# Side-chain swaps in a minibinder for holo-[acyl-carrier-protein] synthase

The target is holo-[acyl-carrier-protein] synthase from Actinomycetota.

Target sequence: MSSSARSPSCPTGSSAASEERVRMAMRAGIDLIEIERIRRALERPGFRDRCFTKAEQAYCDSRRNPAESYAARFCGKEAVGKALGCGVRFTWKEIEIVGREKPGVTLTGKTLAFAERVGLLDIDVSLTHSHTMAAAVCVADLERPLRPTPP

Starting binder: DEEEALEFVEKAAEKLVEKISKAKSRKAAKKAVDAFAASIKPQFSSSSSSDSSKIAFEILMAEIKILRRLLR

Computed backbone of the complex, before any changes:
Amino acid sequence: MSSSARSPSCPTGSSAASEERVRMAMRAGIDLIEIERIRRALERPGFRDRCFTKAEQAYCDSRRNPAESYAARFCGKEAVGKALGCGVRFTWKEIEIVGREKPGVTLTGKTLAFAERVGLLDIDVSLTHSHTMAAAVCVADLERPLRPTPP
Amino acid sequence: DEEEALEFVEKAAEKLVEKISKAKSRKAAKKAVDAFAASIKPQFSSSSSSDSSKIAFEILMAEIKILRRLLR
Repeated sequence: MSSSARSPSCPTGSSAASEERVRMAMRAGIDLIEIERIRRALERPGFRDRCFTKAEQAYCDSRRNPAESYAARFCGKEAVGKALGCGVRFTWKEIEIVGREKPGVTLTGKTLAFAERVGLLDIDVSLTHSHTMAAAVCVADLERPLRPTPP
Repeated sequence: DEEEALEFVEKAAEKLVEKISKAKSRKAAKKAVDAFAASIKPQFSSSSSSDSSKIAFEILMAEIKILRRLLR
């Protein structure tokens, strides 16, 4: 996350006790999908360009089984949107899953602005797949607790 | 069954982070993560199991790993 929240990581003179108070408002998002559903979507013109950045496409298309990589990243974007609470309502490309071995998350545009408004301090994603399924989990660390409204 | 697996892991993952967010200290949050990790092993120990069950377990273990990193 390029712009860390403005919360102090170590206020001058603060004690460990004050840093142990709840500043960890964490959220999680998870998604699972059958890889075959993504394989079929990849056959439609426009799906790649609508949902994935050029960097994501270059990586996924280079893999031995591109549909697996695309499905994992699709799940990653869904998981990130769920963790942030905004979904992927702005654009899929504003949530970019980058990196080869340890993918990270890059947020841009309105999704980044939303993340900043909710006080995003840190975010991480993990992707996995089997022969038939892809899955992802995202954990977002927020500066403030969520409102106590049900999901 | 994909829908059942997703619903289960979503609820489990959300419950864990809610408990961490309510923890009164980092130490309590770490204990919550450890307790969760211990609790899911029996639920997936019959991993005779469908592809969905394996991947659900893997993704919950991945959440635990991320949380341990963030709570360090």

All structures here are computer models, and every effect on binding is predicted from them rather than measured.

## 1. Binder positions 21 and 58

Ser21→Asn with Glu58→Asp is predicted to strengthen binding. At the end of helix 1, Asn21 keeps serine's hydrogen bond to the backbone of target Met26 and trades the one to Met24 for packing against Met24 and Ala25. In helix 3, the shorter Asp58 loses a hydrogen bond to target Thr128. The closer fit around Asn21 may explain the gain, though neither swap is tested alone. This variant becomes the running best.

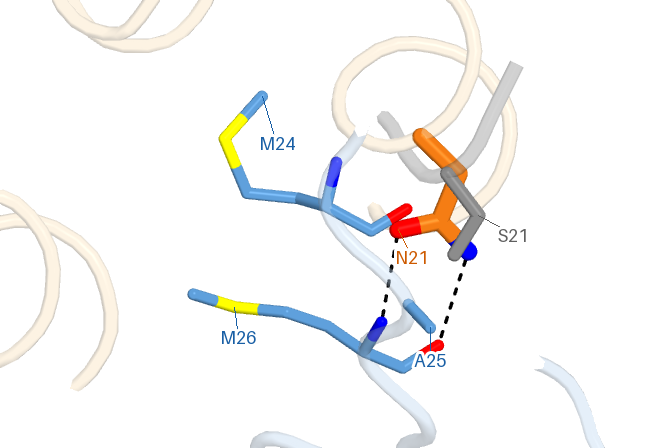
Ser21→Asn beside target Met24, Ala25 and Met26, with the old side chain gray, the new one orange and target residues blue. Dashes in these pictures mark polar contacts in a single prediction; a bond that most other predictions lack is treated as absent in the text.

## 2. Binder positions 58 and 66

Asp58→Pro and Ile66→Glu give a large predicted loss. The binder adopts a different pose, where Glu66 hydrogen-bonds to target Ser126 in place of isoleucine's packing on Asp124, Val125 and Val139. Asp58 had little contact to lose, but proline may disrupt helix 3. Both swaps are dropped.

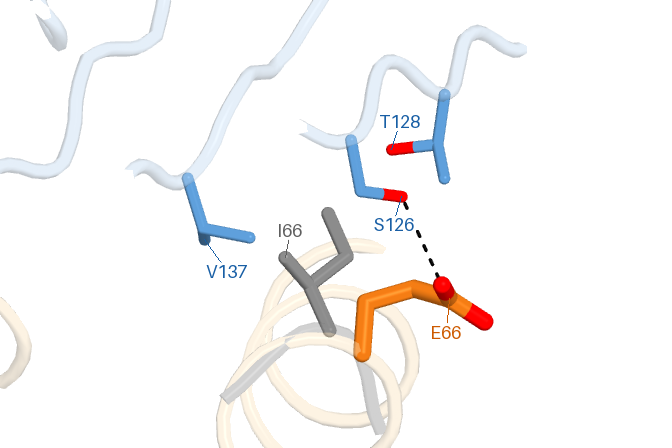
Ile66→Glu near target Ser126, Thr128 and Val137, with the old binder laid onto the new pose.

## 3. Binder positions 2, 42 and 63

With Glu2→Leu, Pro42→Ala and Glu63→Phe, predicted binding is stronger. Leu2 gives up a salt bridge to target Arg37, but removes a like charge beside Glu34 and packs against Leu32, Ile33, Glu34 and Met133. Where Glu63 met only target Val137, phenylalanine also covers Ala28 and Val139. Position 42, in helix 2, makes no lasting contact either way. Matching nonpolar side chains to nonpolar patches probably helps, and all three swaps enter the running best.

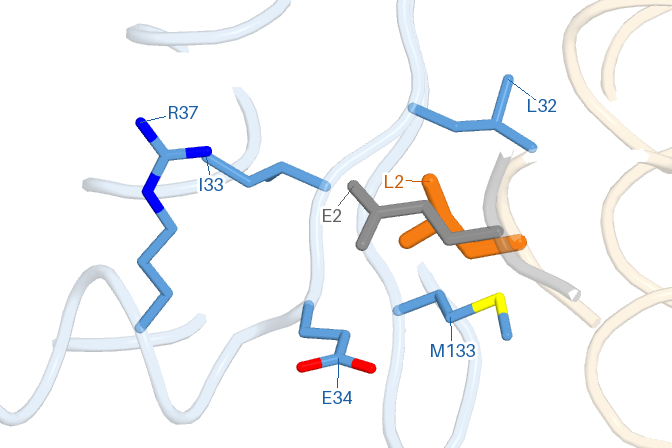
Glu2→Leu among target Leu32, Ile33, Glu34, Arg37 and Met133.

## 4. Binder positions 55 and 59

Ile55→Trp and Ile59→Tyr are predicted to weaken binding sharply. Ile55 lay against target His129, Ser130 and Met133 through Ala135; tryptophan keeps only Ala135 and adds Leu32. Tyr59 hydrogen-bonds to the target's Ala136 backbone, but binder Asp51 loses bonds to Ser130 and Thr132. The rings may be too bulky for helix 3 to sit closely, and the isoleucines stay.

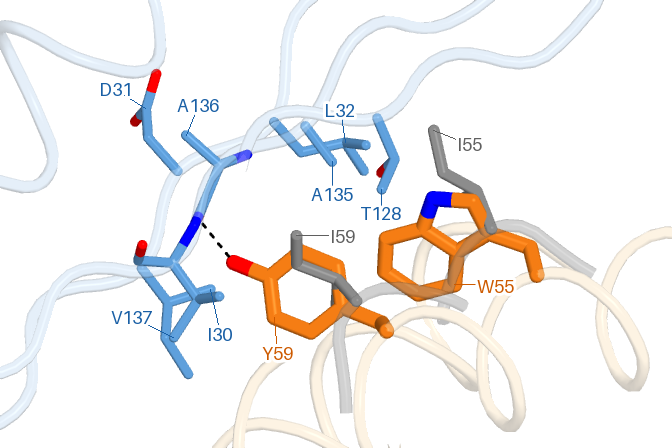
Ile55→Trp and Ile59→Tyr with target Ile30, Leu32, Thr128 and Ala135 through Val137.

## 5. Binder positions 6, 29 and 63

A large predicted loss follows Leu6→Gly, Ala29→Pro and Phe63→Lys. Glycine all but abandons leucine's packing on target Ile30, Asp31 and Leu32, while Lys63 retains only Val137 from phenylalanine's patch. Position 29 hardly meets the target, but proline there, like glycine at 6, could destabilize a helix. None is kept.

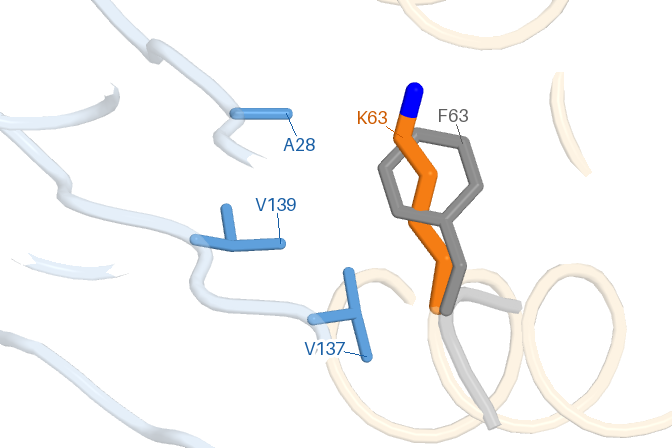
Phe63→Lys facing target Ala28, Val137 and Val139.

## 6. Binder positions 23, 66 and 71

Ala23→Leu, Ile66→Asn and Leu71→Met leave predicted binding about the same. Asn66 still packs on target Asp124 and Val139 and adds a hydrogen bond to Ser126, so this partly polar site appears to accept a neutral amide. Position 71 moves from target Met26 to Met24, and loop position 23 remains peripheral. The running best stands.

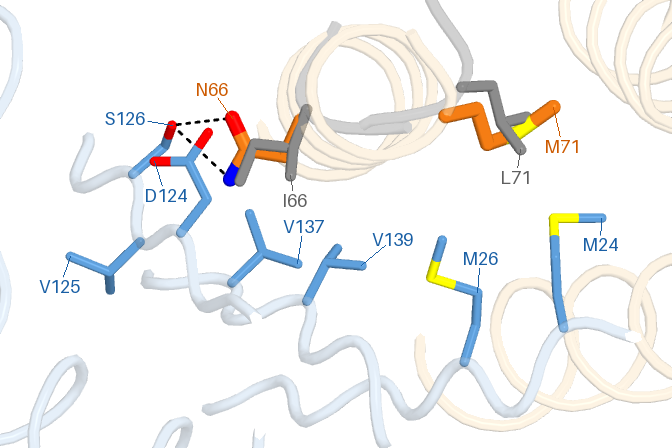
Ile66→Asn and Leu71→Met with target Met24, Met26, Asp124, Ser126 and Val139.

## 7. Binder positions 9 and 67

For Val9→Phe with Leu67→Asp, predicted binding is far weaker. Val9 rested on target Ile30 and Leu67 on Val139, but the variant cannot be placed reliably, so its contacts are unknown. Crowding by the ring or a charge against a nonpolar surface could be responsible. Both are discarded.

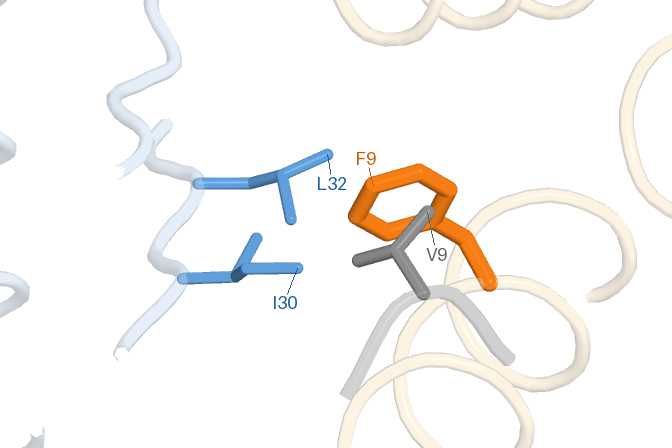
Val9→Phe near target Ile30 and Leu32.

## 8. Binder positions 10 and 51

Glu10→Gln and Asp51→Glu bring no clear predicted change. Gln10 loses the salt bridge to target Lys82. Glu51 preserves aspartate's hydrogen bonds to the target's Ser130–Thr132 loop and adds some packing. Either the salt bridge matters little or the effects offset each other. The running best is unchanged.

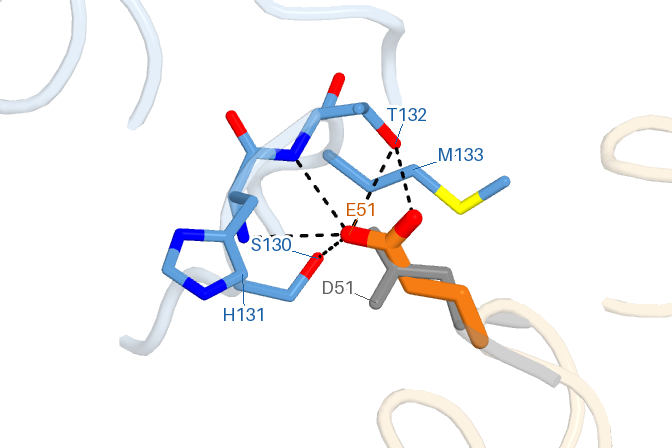
Asp51→Glu at target Ser130, His131, Thr132 and Met133.

## 9. Binder positions 25 and 71

Ser25→Phe and Leu71→Trp are predicted to weaken binding greatly. Phe25 reaches target Arg23 from a loop where serine made little contact, and Trp71 stays on Met26. However, the pose shifts: binder Phe36 and Ile40 meet target Ile30, while Leu2 leaves Leu32 through Glu34. Added bulk at one end may tip the binder, and neither swap is retained.

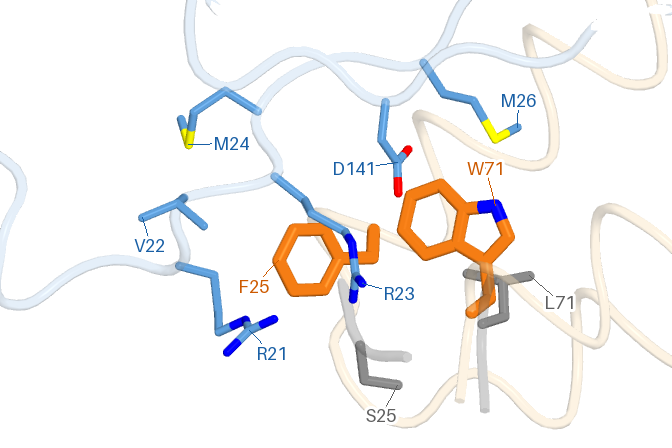
Ser25→Phe and Leu71→Trp near target Val22, Arg23, Met24 and Met26.

## 10. Binder positions 2 and 20

Predicted binding holds steady with Leu2→Met and Ile20→Val. Methionine covers the same target residues as leucine, Leu32 through Glu34 and Met133, and the smaller Val20 still reaches target Met24. Both sites seem to tolerate modest changes in nonpolar shape. The running best remains.

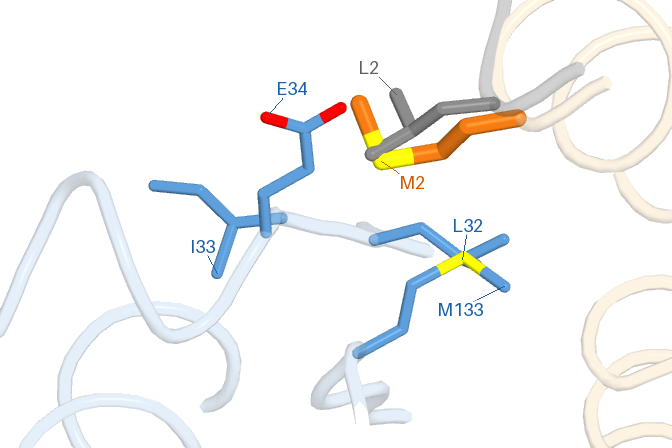
Leu2→Met against target Leu32, Ile33, Glu34 and Met133.

## 11. Binder positions 2, 15 and 70

Leu2→Ile, Lys15→Glu and Leu70→Met make little predicted difference. Ile2 reproduces leucine's contacts, and the charge reversal at 15 lies outside the interface. Met70 keeps target Met26, Asp122 and Val139 and extends to Ile123 and Asp124, but the wider reach brings no evident benefit. None carries forward.

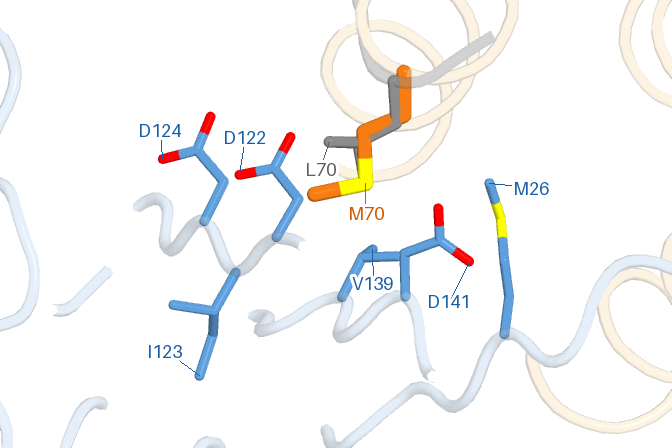
Leu70→Met beside target Met26, Asp122 through Asp124, and Val139.

## 12. Binder positions 10 and 25

Glu10→Asp with Ser25→Ile produces a large predicted loss. Asp10 has no salt bridge to target Lys82, Ile25 finds no stable partner, and the pose shifts, pulling binder Leu2 off target Leu32 through Glu34. Variant 8 lost that bridge with little effect, whereas both replacements of Ser25 accompany a shifted pose. This casts suspicion on the loop swap without isolating it. Both are rejected.

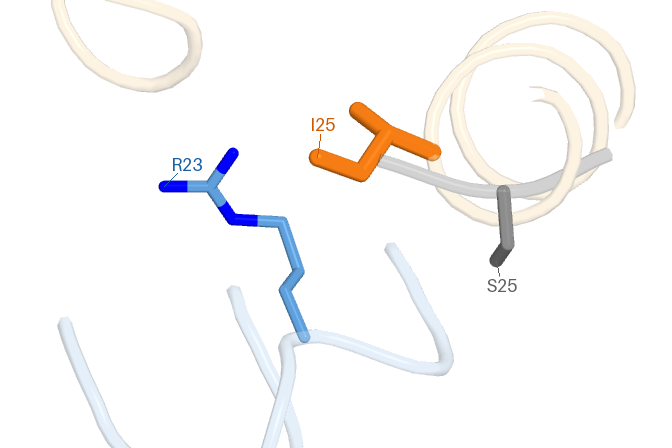
Ser25→Ile near target Arg23, with the old binder laid onto the new pose.

## 13. Binder positions 10, 51 and 63

With Glu10→Gln, Asp51→His and Phe63→Trp, predicted binding is much weaker. His51 loses the hydrogen bonds to the target's Ser130–Thr132 loop. Trp63 meets the same residues as phenylalanine, although binder Leu2 and Leu6 lose some packing. Since Gln10 was tolerated alongside Glu51, the missing loop bonds or tryptophan's bulk are likelier causes. The running best stays.

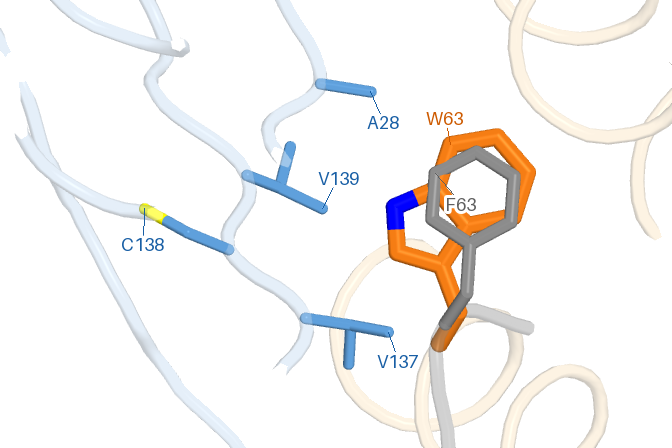
Phe63→Trp over target Ala28 and Val137 through Val139.

## 14. Binder positions 20, 21 and 62

Ile20→Thr, Asn21→Gln and Ala62→Phe are predicted to weaken binding. Thr20 lets go of target Met24, and Gln21 packs on Met26 without asparagine's backbone hydrogen bond. Phe62 reaches target Ser126 and Thr128, which alanine did not pack against, but binder Ile59 loses Thr128. The new packing apparently fails to compensate, and the swaps are dropped.

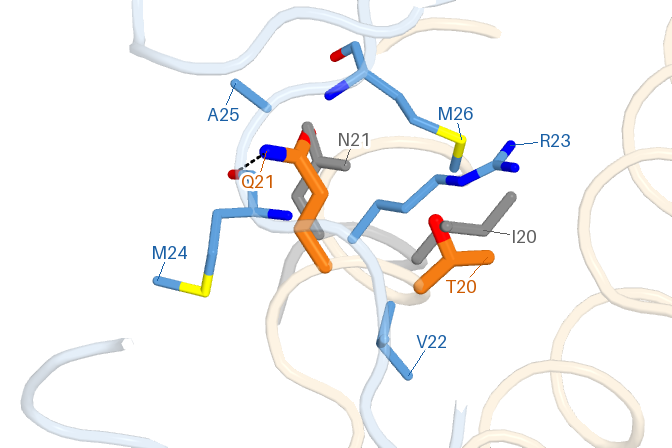
Ile20→Thr and Asn21→Gln along target Val22 through Met26.

## 15. Binder positions 2, 51 and 69

The combination of Leu2→Met, Asp51→Glu and Arg69→Lys is roughly neutral for predicted binding. Met2 and Glu51 again preserve their predecessors' contacts. Arginine formed salt bridges with target Asp122 and Asp124; lysine keeps the one to Asp124, which may be enough at this acidic edge. The running best is retained.

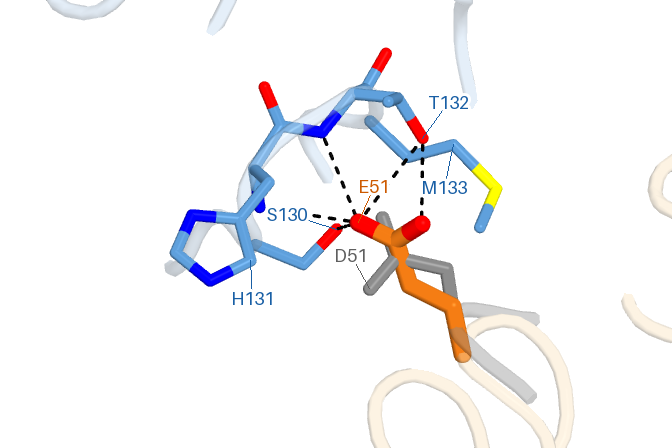
Asp51→Glu beside target Ser130 through Met133.

## 16. Binder positions 2, 23 and 24

Leu2→Val, Ala23→Gln and Lys24→Ala scarcely alter predicted binding. The shorter Val2 loses target Ile33 but holds Leu32, Glu34 and Met133. Binder loop positions 23 and 24 only graze the target before and after, which probably explains their tolerance. Nothing is adopted.

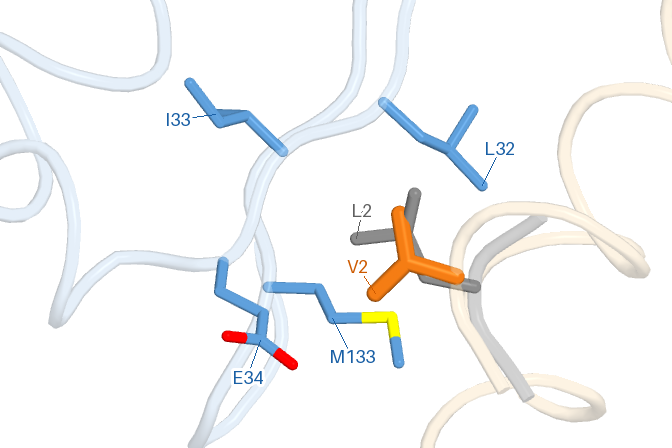
Leu2→Val with target Leu32, Ile33, Glu34 and Met133.

## 17. Binder positions 55 and 62

Ile55→Glu and Ala62→Thr lead to a large predicted loss. Glu55 exchanges isoleucine's broad packing for a hydrogen bond to target Ser130, while binder Asp51 loses its own bond to that serine. Thr62 gains packing on target Val137. A carboxylate probably suits the Met133–Ala135 surface poorly, especially with Asp51 nearby. Neither swap is kept.

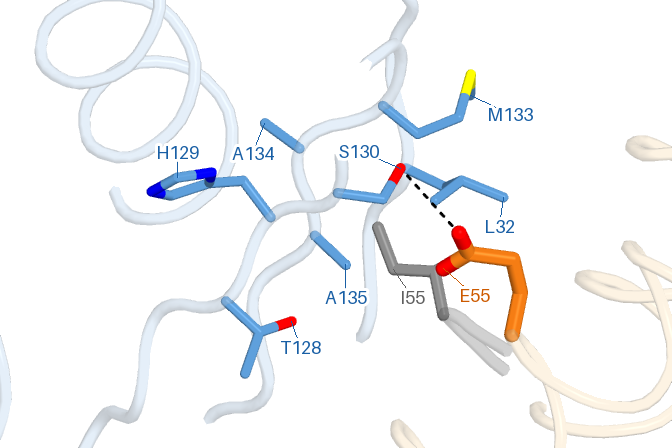
Ile55→Glu near target His129, Ser130 and Met133 through Ala135.

## 18. Binder positions 21, 51 and 55

Predicted binding is weaker with Asn21→Glu, Asp51→Ser and Ile55→Ala. Glu21 keeps the bond to target Met26's backbone and gains a salt bridge to Arg27, but loses packing on Met24 and Ala25. Ser51 bonds only to target Thr132, and Ala55 touches only Met133. Shrinking both side chains likely loosens the start of helix 3, and the variant is set aside.

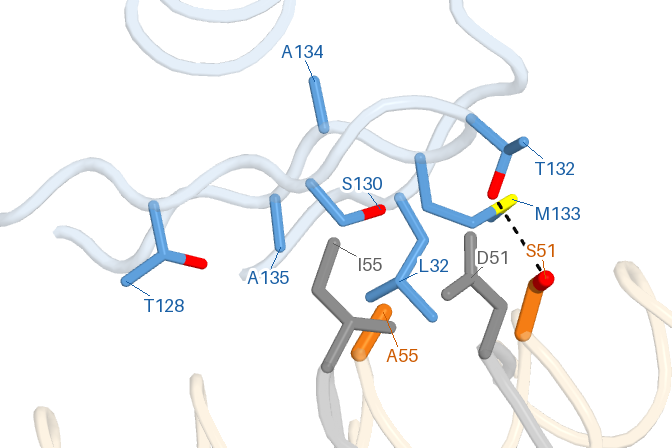
Asp51→Ser and Ile55→Ala with target Ser130, Thr132 and Met133 through Ala135.

## 19. Binder positions 23 and 24

Ala23→Val and Lys24→Val leave predicted binding essentially unchanged. Like the residues they replace, both valines merely brush the target's loop around Val22 through Met24, so their nonpolar surface probably goes unused. The running best stays.

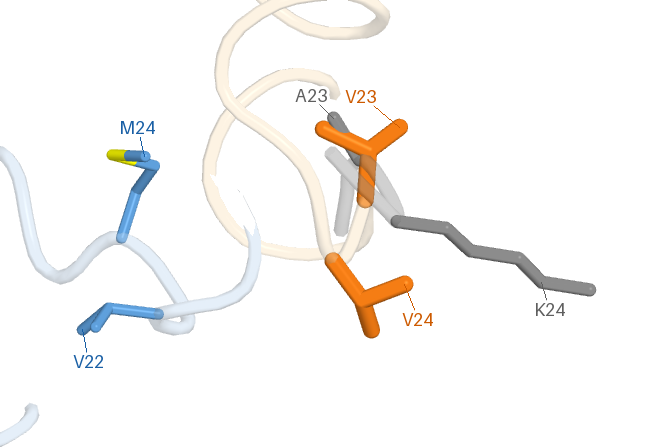
Ala23→Val and Lys24→Val near target Val22 and Met24.

## The final design

The best design overall is variant 3, carrying Glu2→Leu, Ser21→Asn, Pro42→Ala, Glu58→Asp and Glu63→Phe. Its interface is modelled confidently, and its predicted binding is stronger than that of the starting design.

Final binder: DLEEALEFVEKAAEKLVEKINKAKSRKAAKKAVDAFAASIKAQFSSSSSSDSSKIAFDILMAFIKILRRLLR

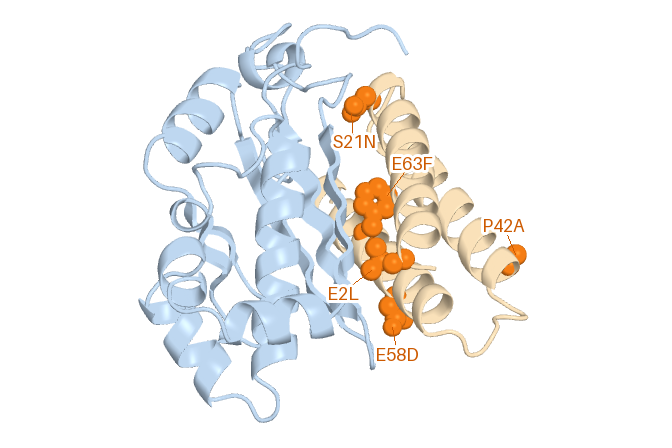
The final complex, with the target pale blue, the binder pale orange and side chains that differ from the start as orange spheres.

## What this target wants

The predictions favor nonpolar packing from helices 1 and 3 across the target's strands, bordered by polar contacts. Because swaps always came in groups, individual preferences are inferences.

In helix 1, binder position 2 suits leucine, methionine, isoleucine or valine beside target Glu34 and Met133. Leu6 and Val9 cover target Ile30. Isoleucine or valine at 20 meets target Met24, and Asn21 combines packing with a hydrogen bond to the Met26 backbone.

In helix 3, the predictions favor aspartate or glutamate at 51 for the target's Ser130–Thr132 loop, isoleucines at 55 and 59 along Met133 through Val137, and phenylalanine at 63 over Ala28, Val137 and Val139. Leu67 and leucine or methionine at 70 and 71 continue the nonpolar face. Position 66 accepts isoleucine or asparagine, and arginine or lysine at 69 complements target Asp124.

The predictions disfavor charges at binder positions 55, 63 and 67, large rings at 9, 55 and 59, shrinking Leu6 or Ile55, prolines within helices, and bulky nonpolar replacements for Ser25. Varying loop positions 23 and 24 offers no predicted gain.